# Nanobody interface changes against a cyanobacterial CARD domain-containing protein

The target is a CARD domain-containing protein from Cyanobacteriota.

Target sequence, possibly a single domain of the protein: MNASTLRQLWSLIEDTHTNILLEVNDAELIQQLLRRLENQKLISSEEMKVIRAYISSRLPLIRDLAMLRRGCT

Starting nanobody (VHH), numbered sequentially along the chain: EVQLVESGGGLVQPGGSLRLSCAASGFPVEEYLMSWVRQAPGKGLEWIGVILIEGYAFYNPSLKSLVTISRDNSKNTLYLQMNSLRAEDTATYYCARGGYGISELLNRGGGIWGQGTTVTVSS

Predicted starting complex, target first:
């Protein structure tokens, strides 16, 4: 997965409402992020598998960042 | 052998600025999630921010305007720039190589930590 795609993904995560990041289950959150990323660029089946695995491995970090956002607002 | 050594702490007056360093050995800092964490006397751990492998940094929202995390890959060193320091910023500051979550990192068994450098903000 290239640096441009990673930058786009993290930007999408930052733009996602906190309640979605915290309240949607793992599978649905991954799917929503992938759909939003696909709206921005064409992604092959092989790239999709790599991006899905990346998001899955980062879910604890994503949830924790969202919790910090909510705790400050 | 993997090691992190923080430095740059000391006494600073309110409103002052300070840059902390974290020298890493045994691994390249650009290949891991690297965080700054602090602990004020008598309090729990407070996460400051993380720099991703991609070079993006994310911060605790309560500290976002006061801190900047950067790294110098040629020196294998992580930095924490702190500005407009207040008495409540008095703490021991740690850098850490974590896994995939802040909660994992804040349980100090979940990552590689330095021994810390102490910052005292006092007039």
């Amino acid at each position: 997965m290239n640096a441009s795609t990673l930058r786009q993904l993290w930007s999408l995560i930052e733009d996602t409402h906190t309640n979605i990041l915290l309240e949607v289950n793992d599978a649905e959150l991954i799917q929503q992020l992938l759909r939003r990323l696909e709206n921005q660029k064409l992604i092959s089946s092989e790239e999709m598998k790599v991006i899905r695995a990346y998001i899955s491995s980062r879910l604890p970090l994503i949830r924790d960042l969202a919790m910090l956002r909510r705790g400050c607002t | 052998e993997v090691q992190l050594v923080e430095s740059g702490g000391g006494l600073v007056q309110p409103g002052g600025s300070l840059r902390l360093s974290c020298a890493a050995s045994g691994f390249p800092v650009e290949e891991y999630l690297m965080s700054w964490v602090r602990q004020a006397p008598g309090k729990g751990l407070e996460w400051i921010g993380v720099i991703l492998i991609e070079g993006y940094a994310f911060y605790n929202p309560s500290l976002k305007s006061l801190v900047t995390i950067s790294r110098d890959n040629s020196k294998n060193t992580l930095y924490l720039q702190m500005n407009s320091l207040r008495a409540e910023d008095t703490a021991t500051y740690y850098c850490a190589r974590g896994g995939y979550g802040i909660s994992e990192l804040l349980n100090r068994g979940g990552g590689i930590w330095g021994q810390g450098t102490t910052v005292t903000v006092s007039s």

All structures and binding outcomes here are computed predictions, and none has been tested by experiment.

## CDR3 position 100 and CDR2 positions 50 and 58

The first design changes Y to R at position 100, in the binder's CDR3, and ranks better than the start. The starting nanobody cannot be placed reliably on the target, and R100 makes no consistent contact in the new model, so the contacts do not explain the gain. This design becomes the running best.

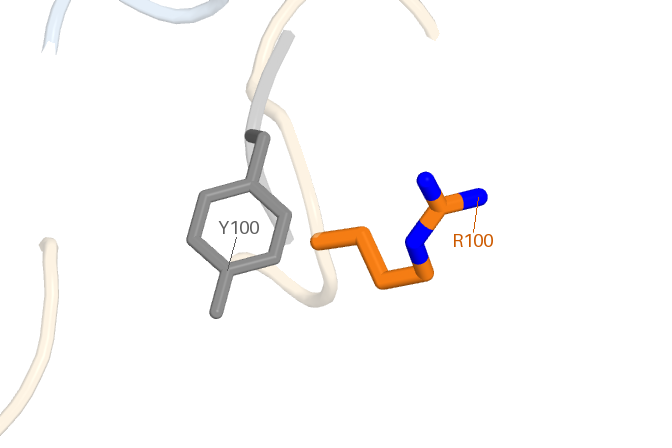
Y to R at position 100, with the old binder laid onto the new pose; close-ups show the old side chain in gray, the new one in orange and target residues in blue, though none is near enough to draw here. Each close-up shows one of several predicted models, with close polar atoms joined by dashes; only those that persist from model to model count as bonds in the text.

With V to Y at position 50, in CDR2, predicted affinity is far lower. V50 only grazes target L65, and with tyrosine the binder has no well-defined placement. The site may lack room for a large ring, and V50 stays.

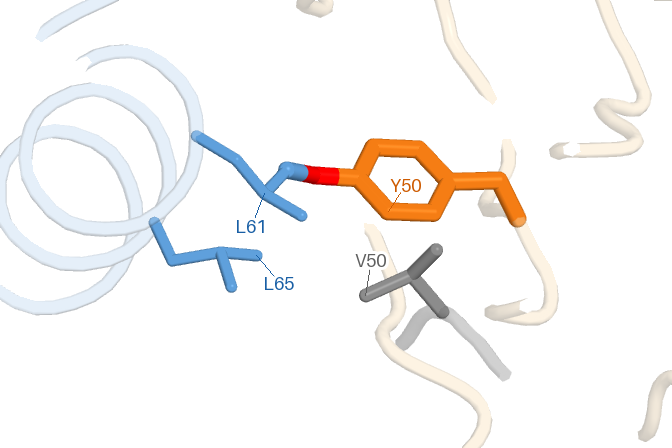
V to Y at position 50, with target L61 and L65.

Changing F to Y at position 58, also in CDR2, is disfavored by the calculation. F58 rests against target W10, E14 and L65, whereas the tyrosine variant yields no dependable binding geometry. The only chemical difference is a hydroxyl, which may be costly to fit or bury there.

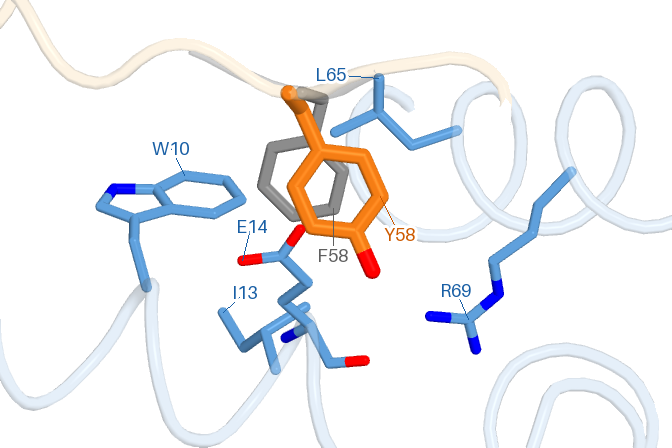
F to Y at position 58, with the variant laid onto the earlier design's pose beside target W10, I13, E14, L65 and R69.

A design with F to D at position 58 ranks far worse, and its placement is again uncertain. Aspartate removes the ring that meets target W10 and L65 and would put a negative charge near target E14, either of which could contribute. F58 is retained.

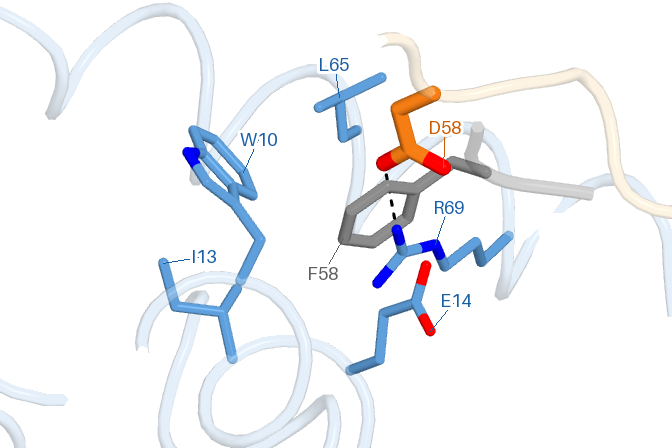
F to D at position 58, with target W10, I13, E14, L65 and R69.

## CDR3 position 103 and the CDR2 loop

The modelled interface improves with S to L at position 103, in CDR3. Serine makes only marginal contact with target D64 and L68. Leucine lies against target D64, M67 and L68 and forms a backbone hydrogen bond to D64. Elsewhere, binder Y56 gains contact with target L6 and loses a hydrogen bond to target E14, while binder L106 loses contact with target L68. The larger nonpolar side chain probably covers the target's methionine and leucine more fully, and L103 is carried forward.

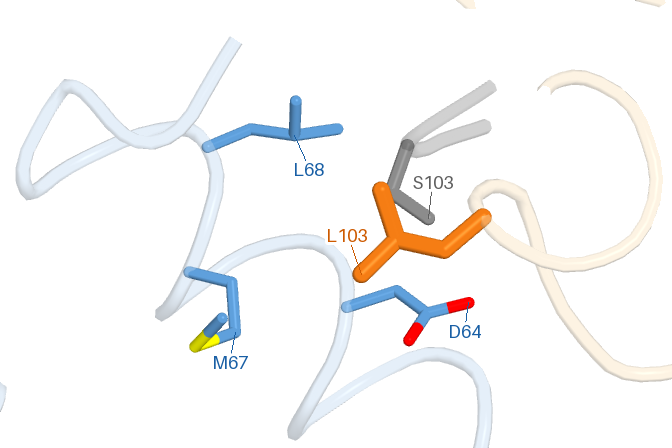
S to L at position 103, with target D64, M67 and L68.

For E to F at position 54, in CDR2, predicted affinity is lower. Binder E54 contacts target L6 and Y54, hydrogen-bonds to that tyrosine and forms a salt bridge with target R58. Phenylalanine touches only target A3 and L6. Contacts of binder L52, Y56 and P61 with target L61, L6 and R69, respectively, also disappear. Nonpolar contact apparently cannot replace the glutamate's polar pairings, and E54 stays.

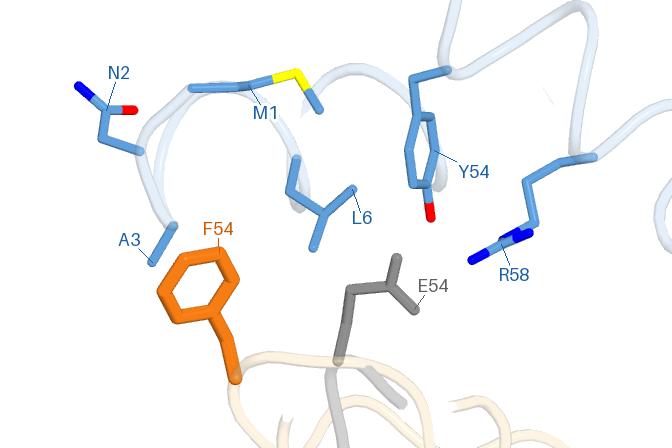
E to F at position 54, with target residues including A3, L6, Y54 and R58.

The calculation favors Y to F at position 56, in the same loop. Both rings sit against target L6, R7 and W10, but phenylalanine gives up the tyrosine's hydrogen bond to the backbone of R7. That bond may not repay the cost of taking the hydroxyl out of water. F56 joins the running best.

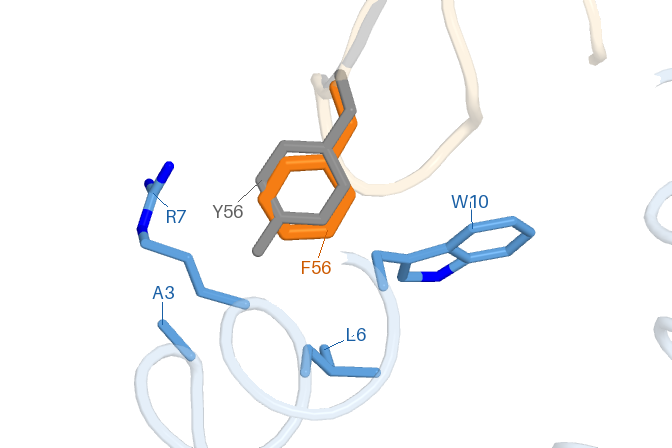
Y to F at position 56, with target A3, L6, R7 and W10.

Changing L to I at position 52, also in CDR2, ranks better and is kept. Either isomer contacts target W10 and L61. Binder E54 gains contact with target L6 in this comparison, while binder R100 loses a backbone-to-backbone hydrogen bond with target L61. Branching nearer the backbone may adjust how the loop sits, but the contacts give no clear explanation.

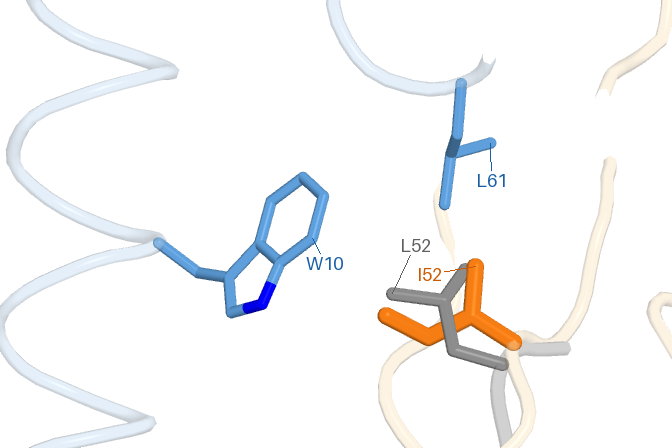
L to I at position 52, with target W10 and L61.

## Side chains across the three CDRs

With L to A at position 103, the modelled interface deteriorates. Alanine only brushes target D64, losing the backbone hydrogen bond to it and the packing against target M67 and L68. As with serine, a small side chain seems unable to cover this patch.

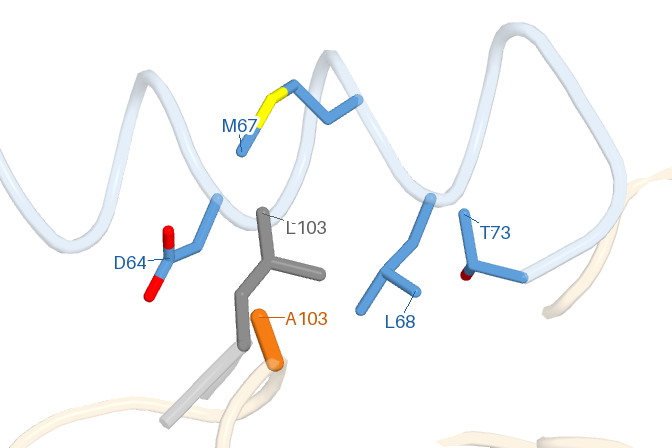
L to A at position 103, with target D64, M67, L68 and T73.

F to H at position 58 gives far lower predicted affinity. Histidine still meets target W10 and L65, and it hydrogen-bonds to target E14, which phenylalanine simply rests against. However, binder W47 loses contact with target L65, and binder I102 and L103 lose their backbone hydrogen bonds to target D64. The smaller, more polar ring may shift the binder enough to outweigh its new bond.

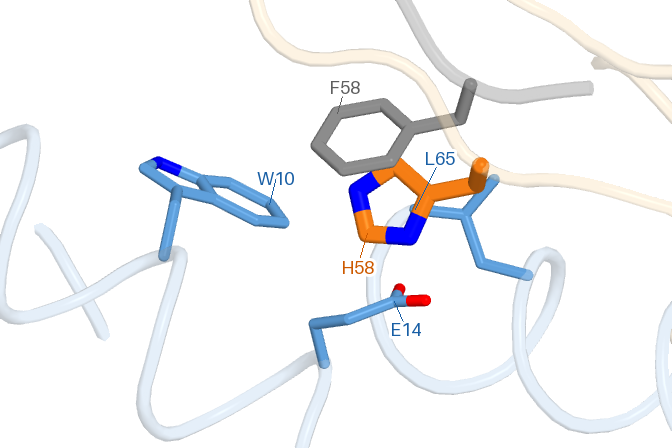
F to H at position 58, with target W10, E14 and L65.

The design carrying L to M at position 33, in CDR1, ranks worse. Both side chains touch target L61, so the contacts do not account for the difference.

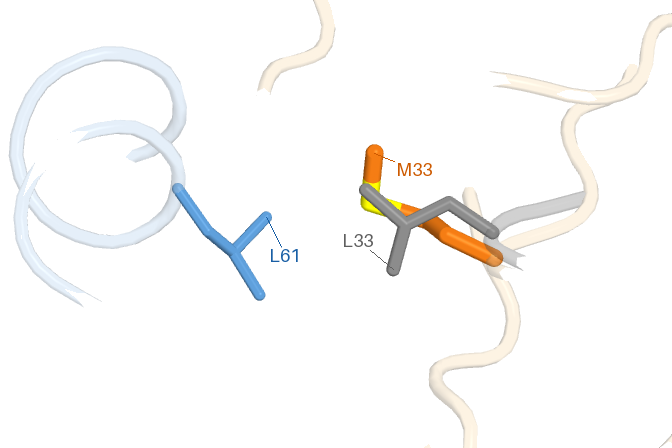
L to M at position 33, with target L61.

Predicted affinity is essentially unchanged by N to R at position 107, in CDR3. Neither residue engages the target consistently, which fits the neutral result. The running best keeps N107.

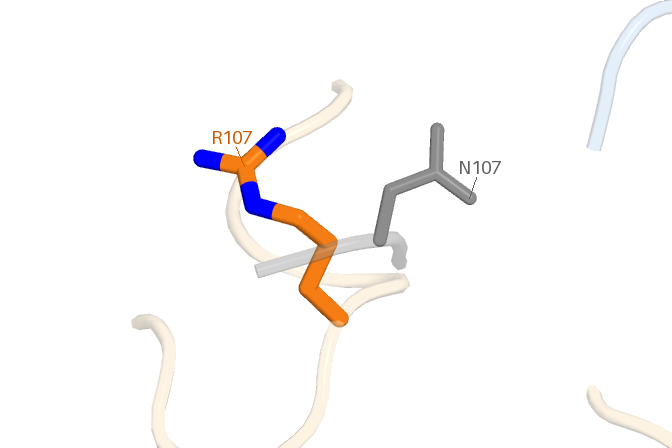
N to R at position 107, with no target residue near enough to draw.

F to V at position 56 is strongly disfavored by the calculation. The ring's contacts with target L6, R7 and W10 vanish, and valine makes no lasting contact of its own, probably because it is too short. Binder I102 gains contact with target D64, which does not make up the loss.

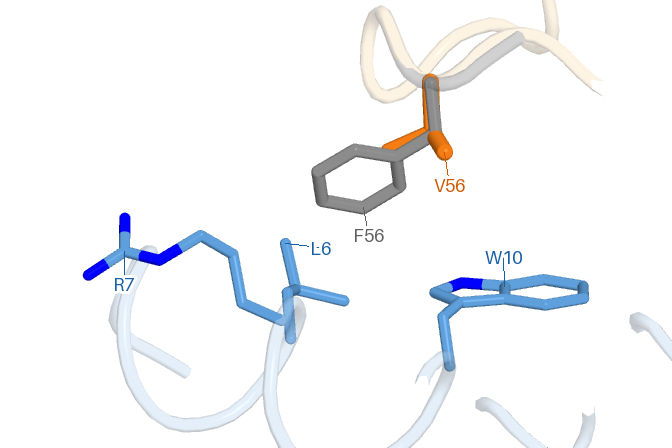
F to V at position 56, with target L6, R7 and W10.

After F to I at position 58, the modelled interface deteriorates sharply. Isoleucine keeps contact with target W10 and L65 but not E14. Binder L106 gains contact with target L68, while binder E54 loses contact with target L6 and binder L103 loses its backbone hydrogen bond to target D64. Together with the tyrosine, aspartate and histidine designs, this suggests that the site needs a side chain that is both flat and nonpolar.

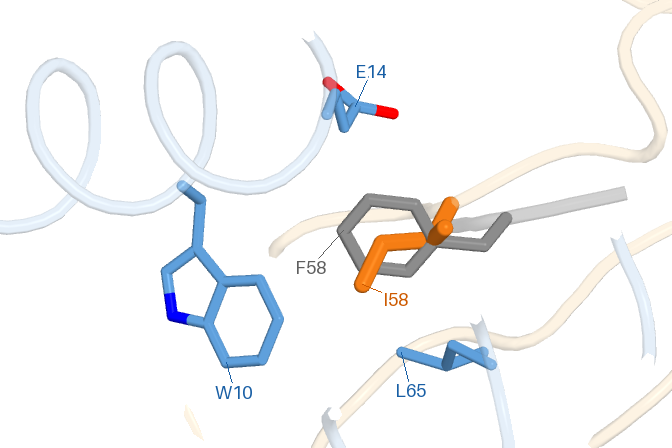
F to I at position 58, with target W10, E14 and L65.

Changing L to W at position 103 lowers predicted affinity. Tryptophan keeps contact with target M67 and L68 and reaches C72 and T73, but gives up the packing and backbone hydrogen bond at target D64. Binder W47 and I102 also lose contact with target L65 and L61, respectively. Since serine and alanine rank below leucine too, an intermediate size appears to seat the loop best.

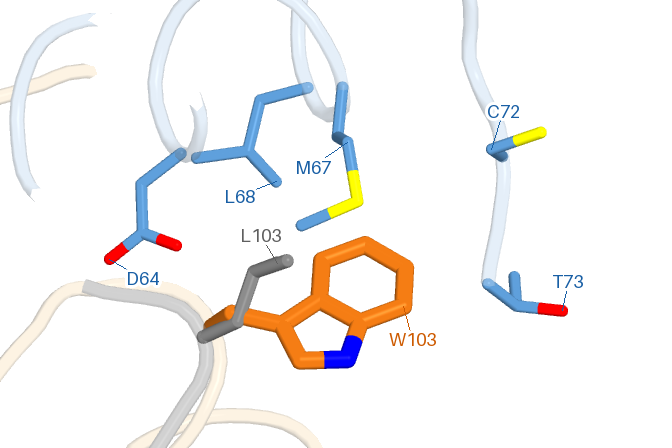
L to W at position 103, with target D64, M67, L68, C72 and T73.

A design with F to G at position 56 ranks far worse. Glycine has no side chain to lay against target L6, R7 and W10, and it holds no stable contact. Added flexibility could contribute, but the similar result with valine points to the missing ring. The running best still carries I52, F56, R100 and L103 as its changes from the start.

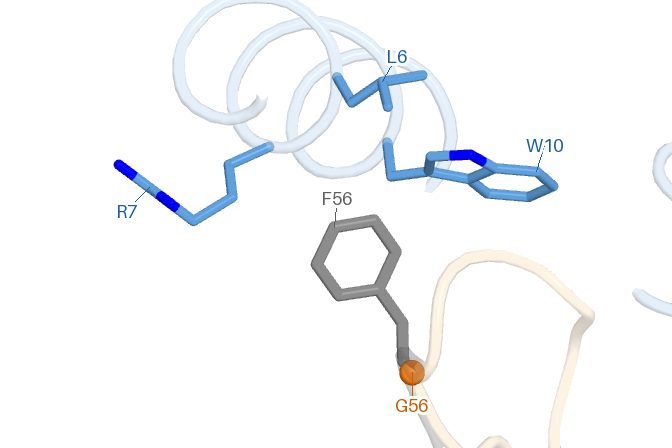
F to G at position 56, with target L6, R7 and W10.

## CDR1 position 33 and CDR3 position 100

With L to D at position 33, predicted affinity is higher. Leucine's contact with target L61 gives way to a salt bridge with target R58, and binder R100 regains its backbone-to-backbone hydrogen bond with target L61. Pairing with the arginine appears more useful than the nonpolar contact offered by leucine or methionine. D33 is carried forward.

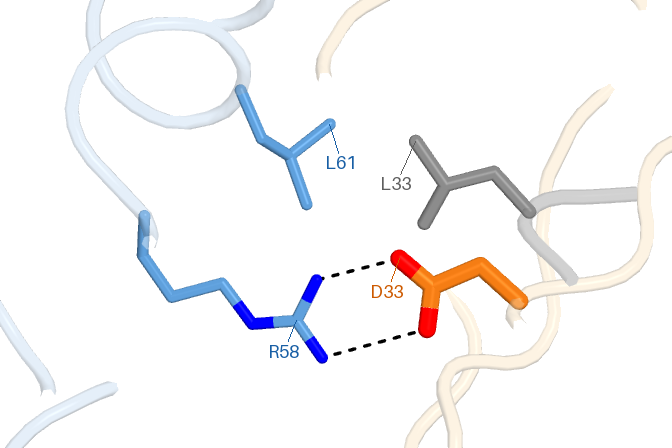
L to D at position 33, with target R58 and L61.

Changing R to Y at position 100 restores the starting residue and is disfavored by the calculation. In the running best, R100 lies against target P60 and shares a backbone hydrogen bond with target L61. Tyrosine has no persistent contact, and binder L103 loses its backbone hydrogen bond to target D64. The result agrees with the first design and suggests that arginine helps position the CDR3 backbone, since no salt bridge from it to the target appears.

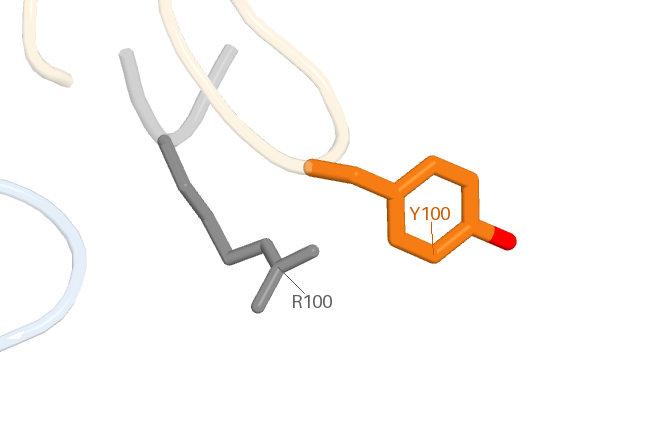
R to Y at position 100, with the old binder laid onto the new pose and no target residue near enough to draw.

## The whole interface

The best design overall combines L to D at position 33, L to I at position 52, Y to F at position 56, Y to R at position 100 and S to L at position 103. It ranks far better than the start, and its interface is predicted with confidence.

Final sequence: EVQLVESGGGLVQPGGSLRLSCAASGFPVEEYDMSWVRQAPGKGLEWIGVIIIEGFAFYNPSLKSLVTISRDNSKNTLYLQMNSLRAEDTATYYCARGGRGILELLNRGGGIWGQGTTVTVSS

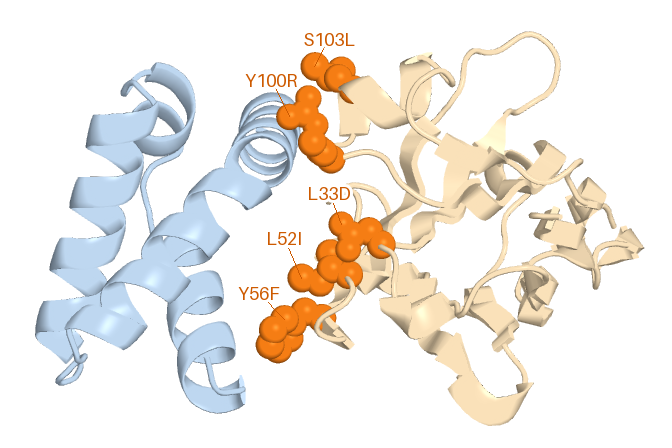
The whole final complex, with the target in pale blue, the binder in pale orange and the side chains that differ from the start as orange spheres.

The predictions favor a binder that covers the nonpolar side chains of the target's helices with closely fitting groups. In the final model, binder F56 meets target L6, R7 and W10, binder F58 meets target W10 and L65, and binder I52 meets target W10 and R58. Phenylalanine outranks every alternative tried at positions 56 and 58, and isoleucine outranks leucine at 52. The framework contributes through positions that were not varied, with binder W47 against target L65 and L68 and binder P61 against target L68 and C72.

The calculation also prefers acidic residues at binder positions 33 and 54, both paired with target R58, with E54 also hydrogen-bonded to target Y54. In CDR3 it favors arginine at 100, beside target P60 and L61, and a medium-sized nonpolar residue at 103, with the backbones of binder I102 and L103 bonded to target D64. In the final model L103 contacts only D64, so its earlier packing against target M67 and L68 may not be essential.

The changes to avoid, on these predictions, are a bulky ring at binder position 50, nonpolar replacements for the acids at 33 and 54, and small or very large side chains at 103. At 56 and 58, the calculation disfavors both removing the ring and making it more polar, even when the polar group adds a hydrogen bond.